The starting design is a 117-residue nanobody that sits against a mostly helical surface of Alba, a DNA/RNA-binding protein from archaeon HR01.

Target sequence: MSEDSVVLIGRKPTMNYVLATTLPLAEGKKVVLKARGRAITKAVDVVEVVRRRFVQNLQVEKISIGTEEGRTGNDGRTRNVSTIEIVVSQPKTSKK

Starting nanobody: QVQLVESGGGLVQSGDSLRLSCTASGRDSQPDLMGWYRQAPGKRRELVADILGVFLKKYADSVKGRFTISRDNTKDTVYLQMNSLKPEDTAVYYCNAMDVSTMRDYWGKGTQVTVSS

Modelled complex:
């Protein structure tokens, strides 16, 4: 069974997520990029950098959006956050 | 804002080697992603080699085994070692840097490489 790799997009430099996405793709794994709130744009940017510069045949298999409910902040307020999941893969490369 | 200056182009014969350099200057951040593109007369600009940081490298199929990209982060410089040059490698070679946080590209003015038979 193929094994998916999950990349949680956060505050690290975008370069880290490009690496974390490209390397499993080269191993033939699917990659699931997950992001919330302001990180959603960054997730899309990561996918596009990988596609344009490193994995030109990258396929976007699925994009799912949603809401993550109910995180309580330091001010006592609960905030809902938009989410995205982007599933990407590389069609198998053959040297046969 | 990043400025890129290429050097090392010239006229050489088939089978020769050249080393291109590209130095980034400007604001205090180093671009994470740098690379070399080339454009021959009448053709679209094509990717020759990319480097992310100092370890993830990508080459065009036509140059694999002959060209090597490398980077000296302490000098903001990327290099393209071009060995076993062929007339088909004749082009203007452009340095590119991308600020992946803003998706903004920066381009050098290019350096001519001419390979005679």
């Amino acid at each position: 069974m193929s094994e998916d790799s999950v990349v949680l997009i956060g505050r690290k430099p975008t370069m880290n997520y490009v690496l974390a996405t490209t390397l499993p793709l080269a191993e033939g794994k699917k990659v699931v990029l997950k992001a919330r709130g302001r990180a959603i744009t960054k997730a899309v940017d990561v996918v596009e950098v990988v596609r344009r510069r490193f994995v030109q045949n990258l396929q976007v298999e699925k994009i799912s959006i949603g809401t993550e409910e109910g995180r309580t902040g330091n001010d006592g307020r609960t905030r809902n956050v938009s989410t995205i999941e982007i599933v990407v893969s590389q069609p198998k490369t053959s040297k046969k | 804002q990043v400025q890129l200056v290429e050097s090392g182009g010239g006229l050489v014969q088939s089978g020769d080697s050249l080393r291109l350099s590209c130095t980034a200057s400007g604001r205090d951040s180093q671009p994470d992603l740098m690379g070399w593109y080339r454009q021959a007369p009448g053709k679209r600009r094509e990717l020759v080699a990319d480097i992310l940081g100092v370890f993830l490298k990508k080459y065009a199929d036509s140059v694999k085994g002959r060209f090597t990209i490398s980077r000296d982060n302490t000098k903001d410089t990327v290099y393209l070692q071009m060995n076993s040059l062929k007339p088909e490698d004749t082009a203007v070679y452009y340095c590119n840097a991308m600020d992946v946080s803003t998706m903004r590209d920066y381009w050098g003015k290019g350096t001519q490489v001419t390979v005679s038979s």

Every structure and binding outcome here is computed, and none is measured. Residues are numbered sequentially along each chain, without an antibody numbering scheme.

The binder's Leu33, Tyr37, Asp50 and Asn96 surround target Arg53. Its CDR2 loop covers a largely hydrophobic target patch of Met15, Val18, Leu19, Thr22 and Phe54, while CDR3 reaches target Thr14, Asp45 and Val49. Each mutant is made from the best design so far and compared with it, and its substitutions are kept only if the prediction improves.

Is the L33M, G53S mutant predicted to be the better binder? No, it is predicted to be far worse. Before the change, CDR1 Leu33 rests against target Arg53 and Phe54, and CDR2 Gly53 grazes target Met15. The mutant cannot be placed reliably, so its contacts cannot show which substitution is responsible.

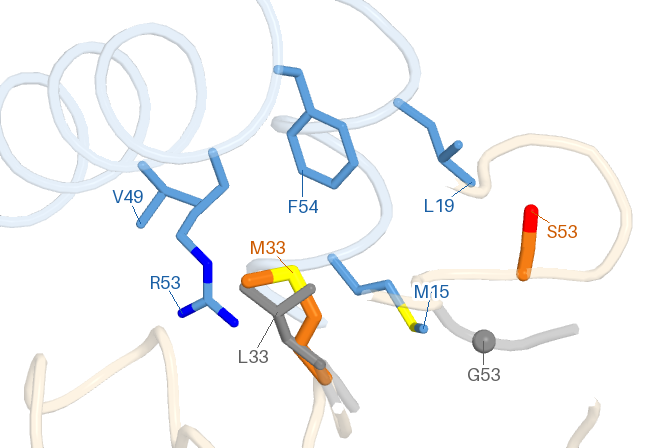
L33M and G53S are shown with target Met15, Leu19, Val49, Arg53 and Phe54, with old side chains gray, new ones orange and target residues blue. These views use one predicted model apiece and draw its polar contacts as dashes; the discussion ignores those that don't recur across predictions.

Do L56N and K58R improve predicted binding? No, it falls sharply. In CDR2, Leu56 covers target Leu19, Thr22 and Phe54, and Lys58 also leans on that phenylalanine. No dependable pose remains. Polar asparagine may suit this greasy patch poorly, though the arginine could contribute.

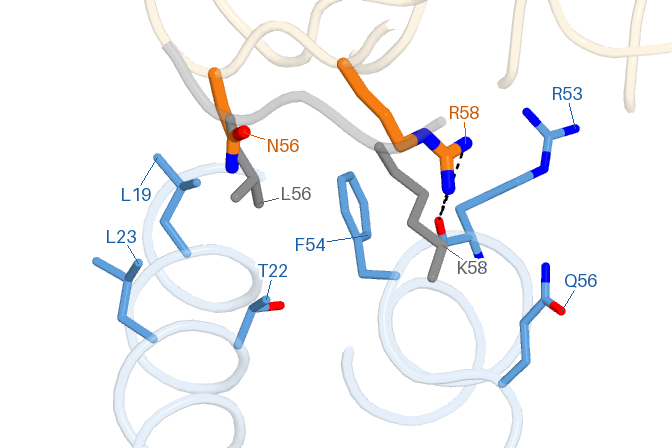
L56N and K58R appear beside target Leu19, Thr22 and Phe54.

Is the L56F, D105M mutant modelled as stronger than the best design so far? No, as much weaker. Binder Leu56 gives way to a bulky ring, and CDR3 Asp105, at the fringe of target Arg52 and Arg53, loses its charge. Crowding or lost attraction could be responsible, but the mutant's placement is uncertain.

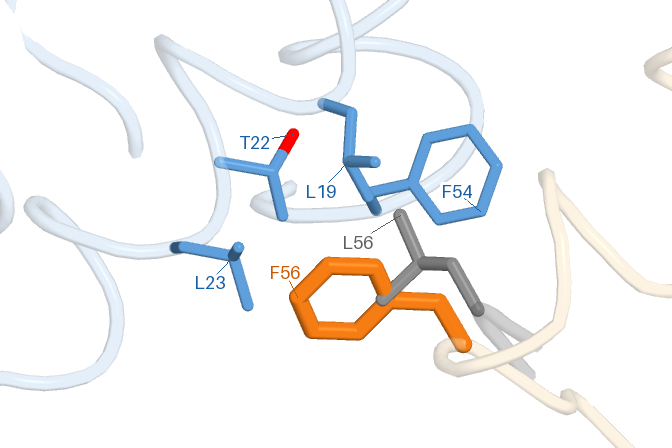
L56F is shown with target Leu19, Thr22, Leu23 and Phe54.

Is the V100L, D105E mutant expected to bind less or more avidly than the best design so far? More avidly, by prediction, and both substitutions are kept. In CDR3, Leu100 retains valine's contacts with target Thr14 and Val49, adds target Met15, and makes a backbone hydrogen bond to Thr14. Binder Glu105 forms a salt bridge with target Arg53, which the shorter aspartate hardly reaches, and framework Leu47 now meets that arginine too. Extra reach plausibly helps at both positions, but neither is tested alone.

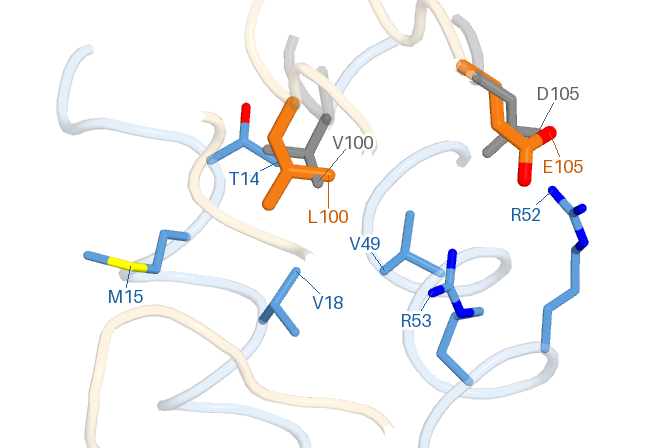
V100L and D105E appear with target Thr14, Met15, Val49, Arg52 and Arg53.

After D32W, is modelled binding more or less avid? Less avid, it seems. CDR1 Asp32 lies against target Met15, whereas tryptophan finds no lasting contact. A larger hydrophobic side chain does not necessarily settle onto a nearby methionine.

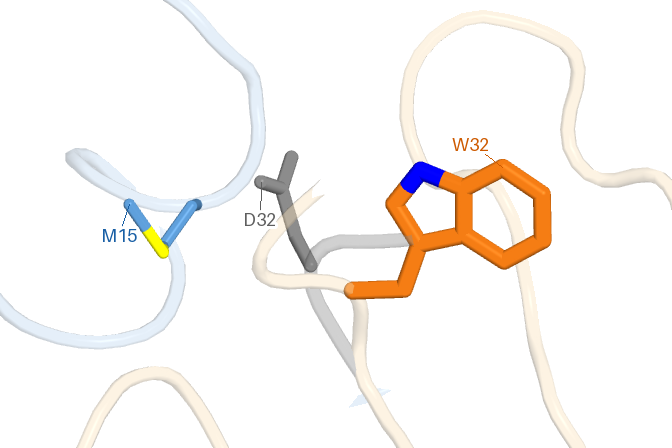
D32W is shown with target Met15.

Is the V54Q, D99F mutant predicted to be the better binder? Yes, it is predicted to be better, and both substitutions carry forward. Neither CDR2 position 54 nor CDR3 position 99 touches the target consistently, before or after, and binder Leu100 loses its backbone hydrogen bond to target Thr14. The contacts do not explain this gain.

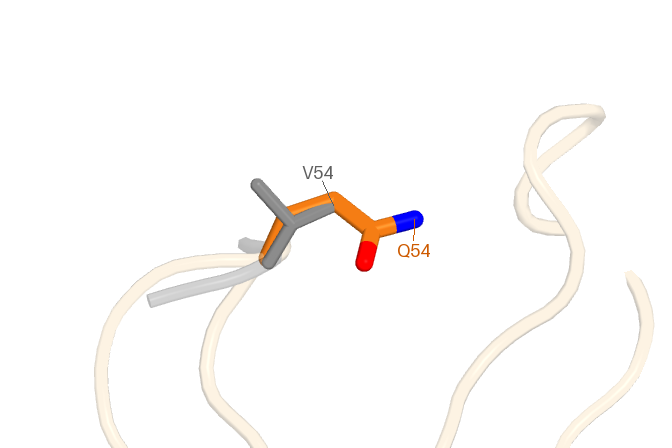
V54Q is shown with no target residue close enough to draw.

Do G53P and L100A improve computed binding? No, it drops steeply. Binder Pro53 and Leu33 gain contact with target Met15, but the short Ala100 no longer reaches target Val49. Binder Leu52 also leaves target Val18 and Leu19, and binder Asp50 loses its packing against target Arg53. The interface seems to shift, and either substitution could be the cause.

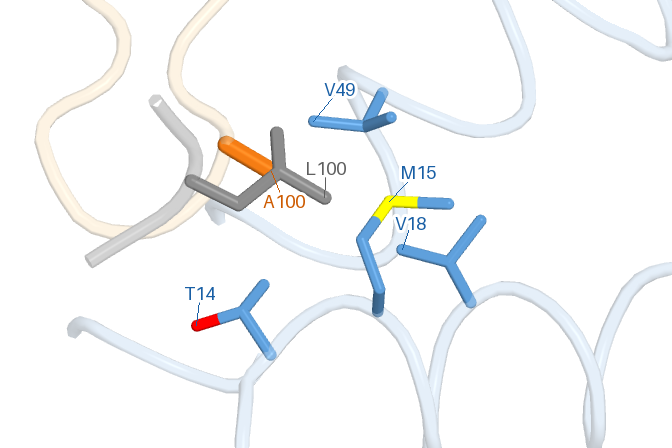
L100A appears with target Thr14, Met15, Val18 and Val49.

Is the S101D mutant modelled as stronger than the best design so far? Yes, as stronger, so Asp101 stays. CDR3 Ser101 has no stable partner on the target, while aspartate hydrogen bonds to both the backbone and the side chain of target Thr14. A carboxylate is a good acceptor for such groups near the start of a helix, which probably explains the gain.

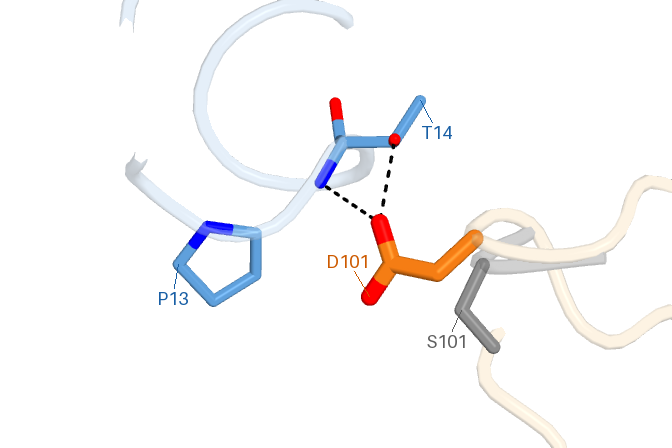
S101D is shown with target Pro13 and Thr14.

Is the D50Y mutant expected to bind less or more avidly than the best design so far? Far less avidly, by prediction. CDR2 Asp50 forms a salt bridge with target Arg53 and touches target Phe54. Tyrosine hydrogen bonds to the arginine but gives up both the charge and the phenylalanine contact. Binder Tyr37 stops packing against target Arg53, and binder Glu105 loses its salt bridge, which by now is with target Arg52. A compact acid appears to suit position 50.

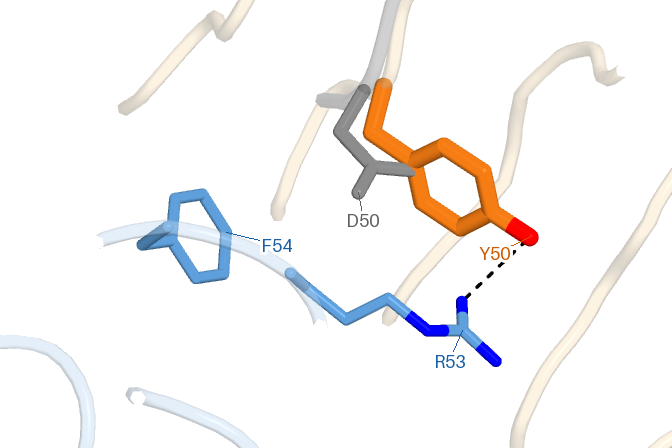
D50Y appears beside target Arg53 and Phe54.

After D32L and G35A, is modelled binding more or less avid? Much less avid, it seems. In the best design so far, CDR1 Asp32 only brushes target Met15, and CDR1 Gly35 only brushes target Arg53. The mutant has no trustworthy pose, and such faint contacts do not account for the loss.

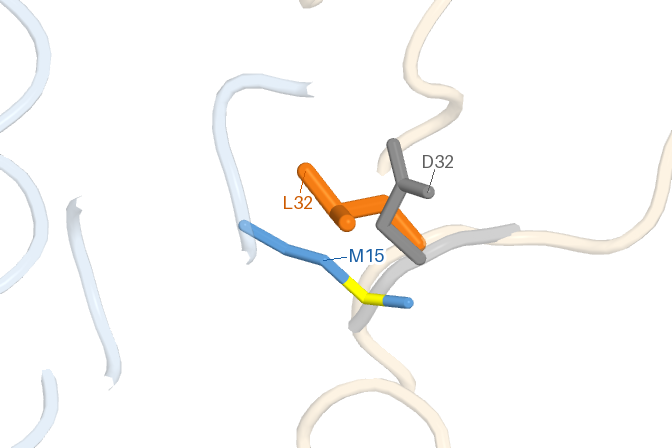
D32L is shown near target Met15, with the mutant laid onto the earlier design's pose.

Is the G35Y, D101N mutant predicted to be the better binder? No, it is predicted to be far worse. A large ring replaces binder Gly35 near target Arg53, and binder Asp101, the hydrogen-bond partner of target Thr14, becomes neutral. Either could hurt, but the complex is too uncertain to tell.

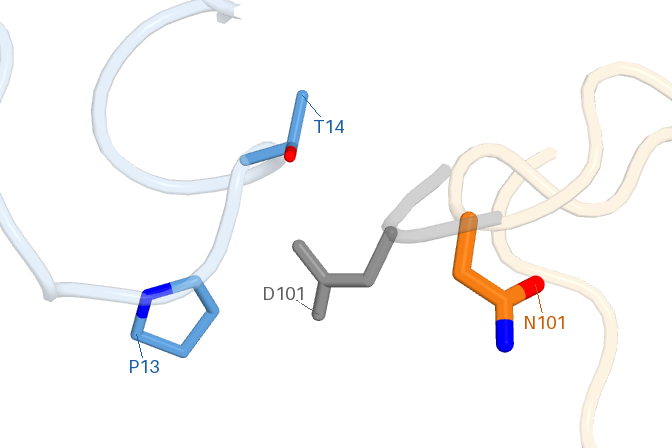
D101N appears with target Pro13 and Thr14.

Do G53T and L56I improve predicted binding? No, it goes down. Binder Thr53 lacks glycine's light touch on target Met15. Binder Ile56 keeps target Leu19 and Phe54 but trades Thr22 for Leu23. Both new side chains branch close to the backbone and may fit CDR2 less well, though their effects are not separated.

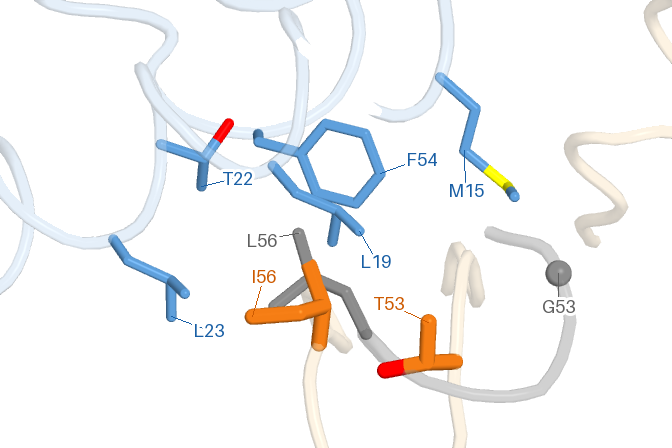
G53T and L56I are shown with target Met15, Leu19, Thr22, Leu23 and Phe54.

Is the L52H mutant modelled as stronger than the best design so far? No, as much weaker. CDR2 Leu52 nestles among target Met15, Val18, Leu19 and Phe54, and with histidine the binder finds no convincing placement. Burying a polar ring among these nonpolar side chains is probably costly.

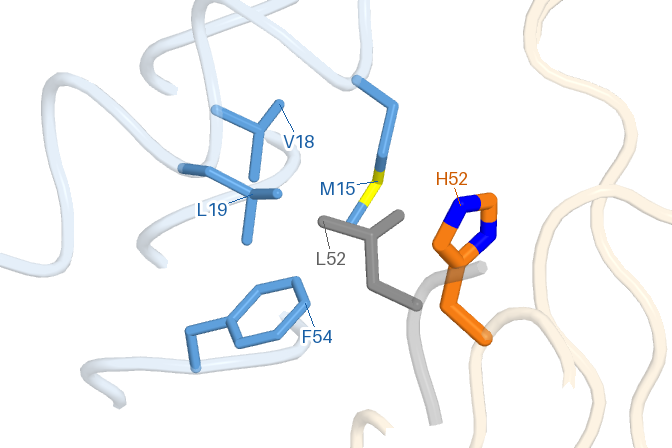
L52H appears with target Met15, Val18, Leu19 and Phe54.

Is the L100H mutant expected to bind less or more avidly than the best design so far? Far less avidly, by prediction. Binder Leu100 spans target Thr14, Met15 and Val49, whereas histidine lies against Pro13 in a target loop. Binder Leu33 and Met98 pick up target Met15 without making up the loss. As the alanine mutant also suggests, a hydrophobic side chain reaching target Val49 seems to matter.

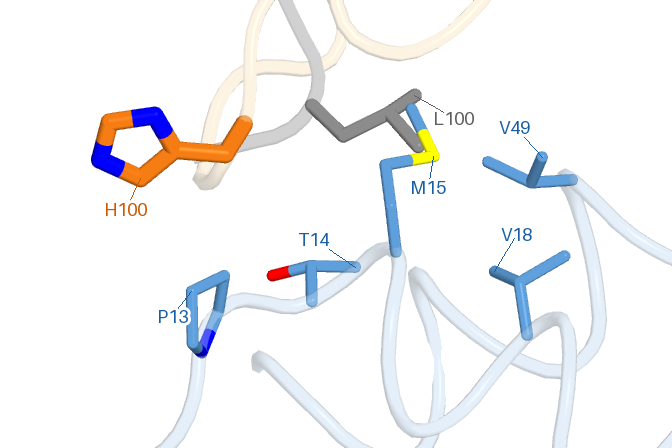
L100H is shown with target Pro13, Thr14, Met15 and Val49.

After G35L and D50S, is modelled binding more or less avid? Much less avid, it seems. Binder Leu35 now presses on target Arg53, while binder Ser50 offers a hydrogen bond to that residue's backbone in place of the salt bridge. Binder Tyr37 loses its packing there, and binder Glu105 its bridge to target Arg52. The resemblance to D50Y points to the missing acid, although leucine may also crowd the site.

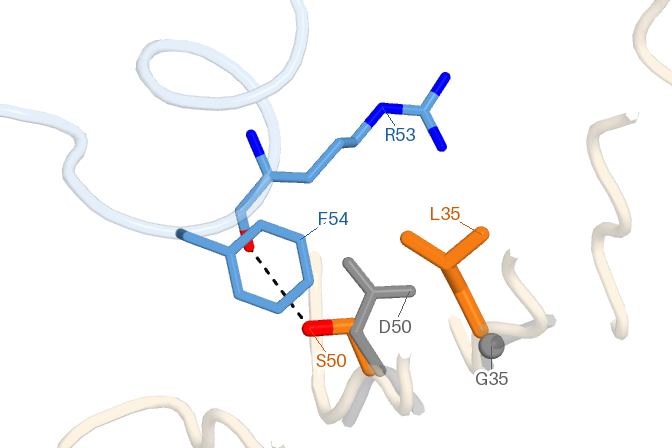
G35L and D50S appear with target Arg53 and Phe54.

Is the L52W mutant predicted to be the better binder? No, it is predicted to be far worse. The fit of binder Leu52 among target Met15, Val18, Leu19 and Phe54 gives way to an unreliable pose. Tryptophan is largely hydrophobic yet fares as poorly as histidine, so size and shape probably count too.

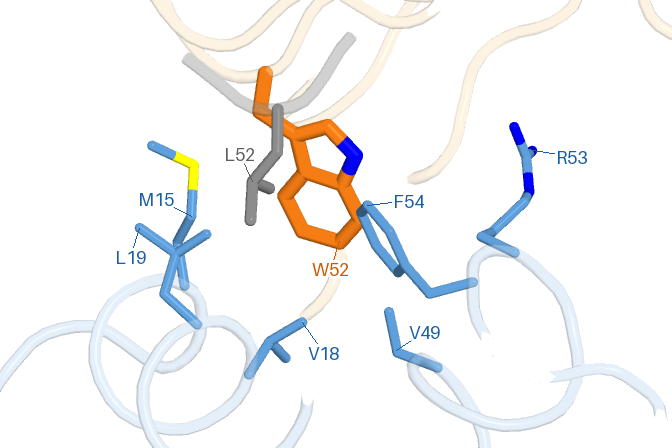
L52W is shown with target Met15, Val18, Leu19 and Phe54.

Does G35N improve computed binding? No, it falls sharply. Like glycine, binder Asn35 scarcely meets target Arg53, but framework Tyr37 and Leu47 lose their contacts with that arginine, including the tyrosine's hydrogen bond. Glycine probably leaves room for this arrangement, which fits the poor results of the mutants carrying alanine, tyrosine or leucine here.

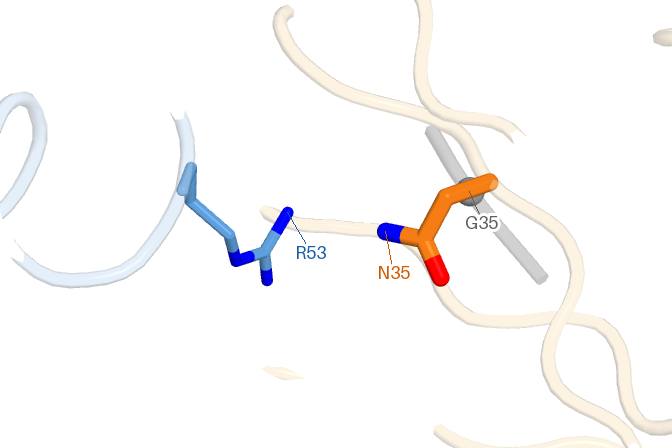
G35N appears beside target Arg53.

Is the L33F mutant modelled as stronger than the best design so far? No, as weaker. Binder Phe33 keeps leucine's contacts with target Arg53 and Phe54 and adds target Val49, while binder Met98 also reaches the arginine. However, framework Tyr37 and Leu47 again let go of it, and the new packing apparently does not compensate.

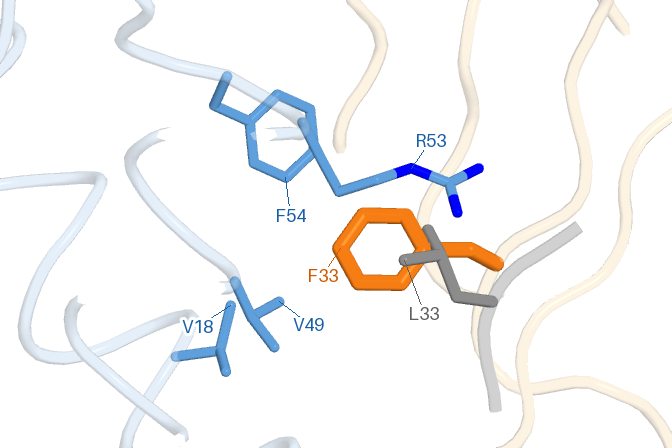
L33F is shown with target Val18, Val49, Arg53 and Phe54.

Is the L56P mutant expected to bind less or more avidly than the best design so far? Far less avidly, by prediction. Without binder Leu56 over target Leu19, Thr22 and Phe54, no clear pose emerges. Proline has less reach and constrains the backbone, so it may both uncover the patch and distort CDR2.

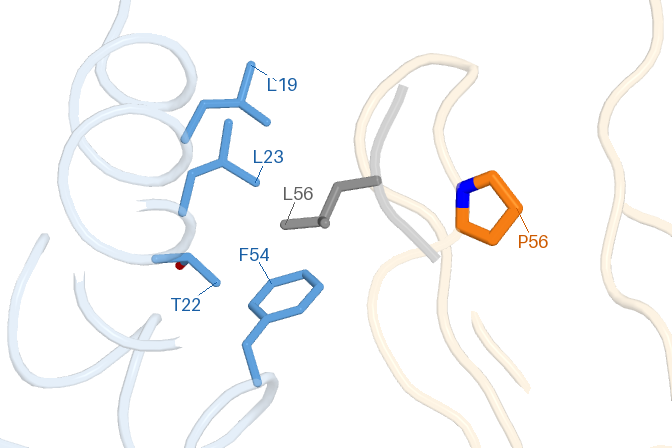
L56P appears with target Leu19, Thr22, Leu23 and Phe54, with the mutant laid onto the earlier design's pose.

The best design overall carries V54Q, D99F, V100L, S101D and D105E. It is predicted to bind far better than the starting design, and its interface is modelled with confidence.

Final sequence: QVQLVESGGGLVQSGDSLRLSCTASGRDSQPDLMGWYRQAPGKRRELVADILGQFLKKYADSVKGRFTISRDNTKDTVYLQMNSLKPEDTAVYYCNAMFLDTMREYWGKGTQVTVSS

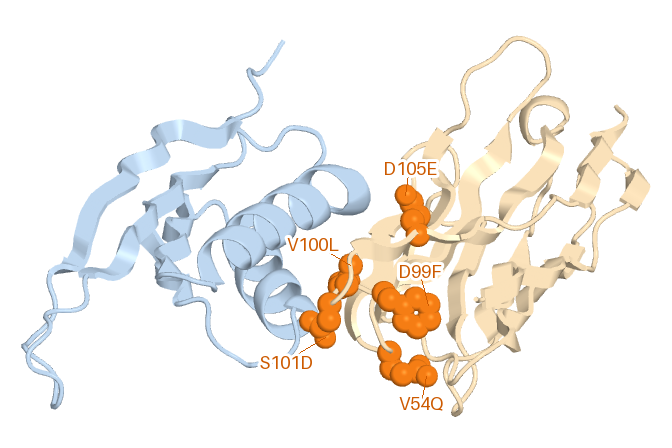
The whole final complex shows the target in pale blue and the binder in pale orange, with side chains that differ from the start as orange spheres.

The predictions favor a binder that encloses target Arg53, using a compact acid at binder position 50, hydrogen bonds from Tyr37 and Asn96, packing from Leu33 and Leu47, and the space apparently left by Gly35. Nearby, binder Glu105 pairs with target Arg52. Against the target's hydrophobic patch around Leu19 and Phe54, they favor leucines at binder positions 52 and 56, accompanied by Phe55 and Lys58. In CDR3, they favor an aliphatic side chain at position 100 that spans target Met15 and Val49, and an aspartate at 101 to hydrogen bond with target Thr14, while binder Met103 covers target Asp45 and Val49.

The same predictions argue against adding a side chain at binder position 35, removing the acid at 50, or replacing the interface leucines with rings or polar groups. Even a substitution that gains a contact can lower predicted binding when its neighbors lose their hold on target Arg53.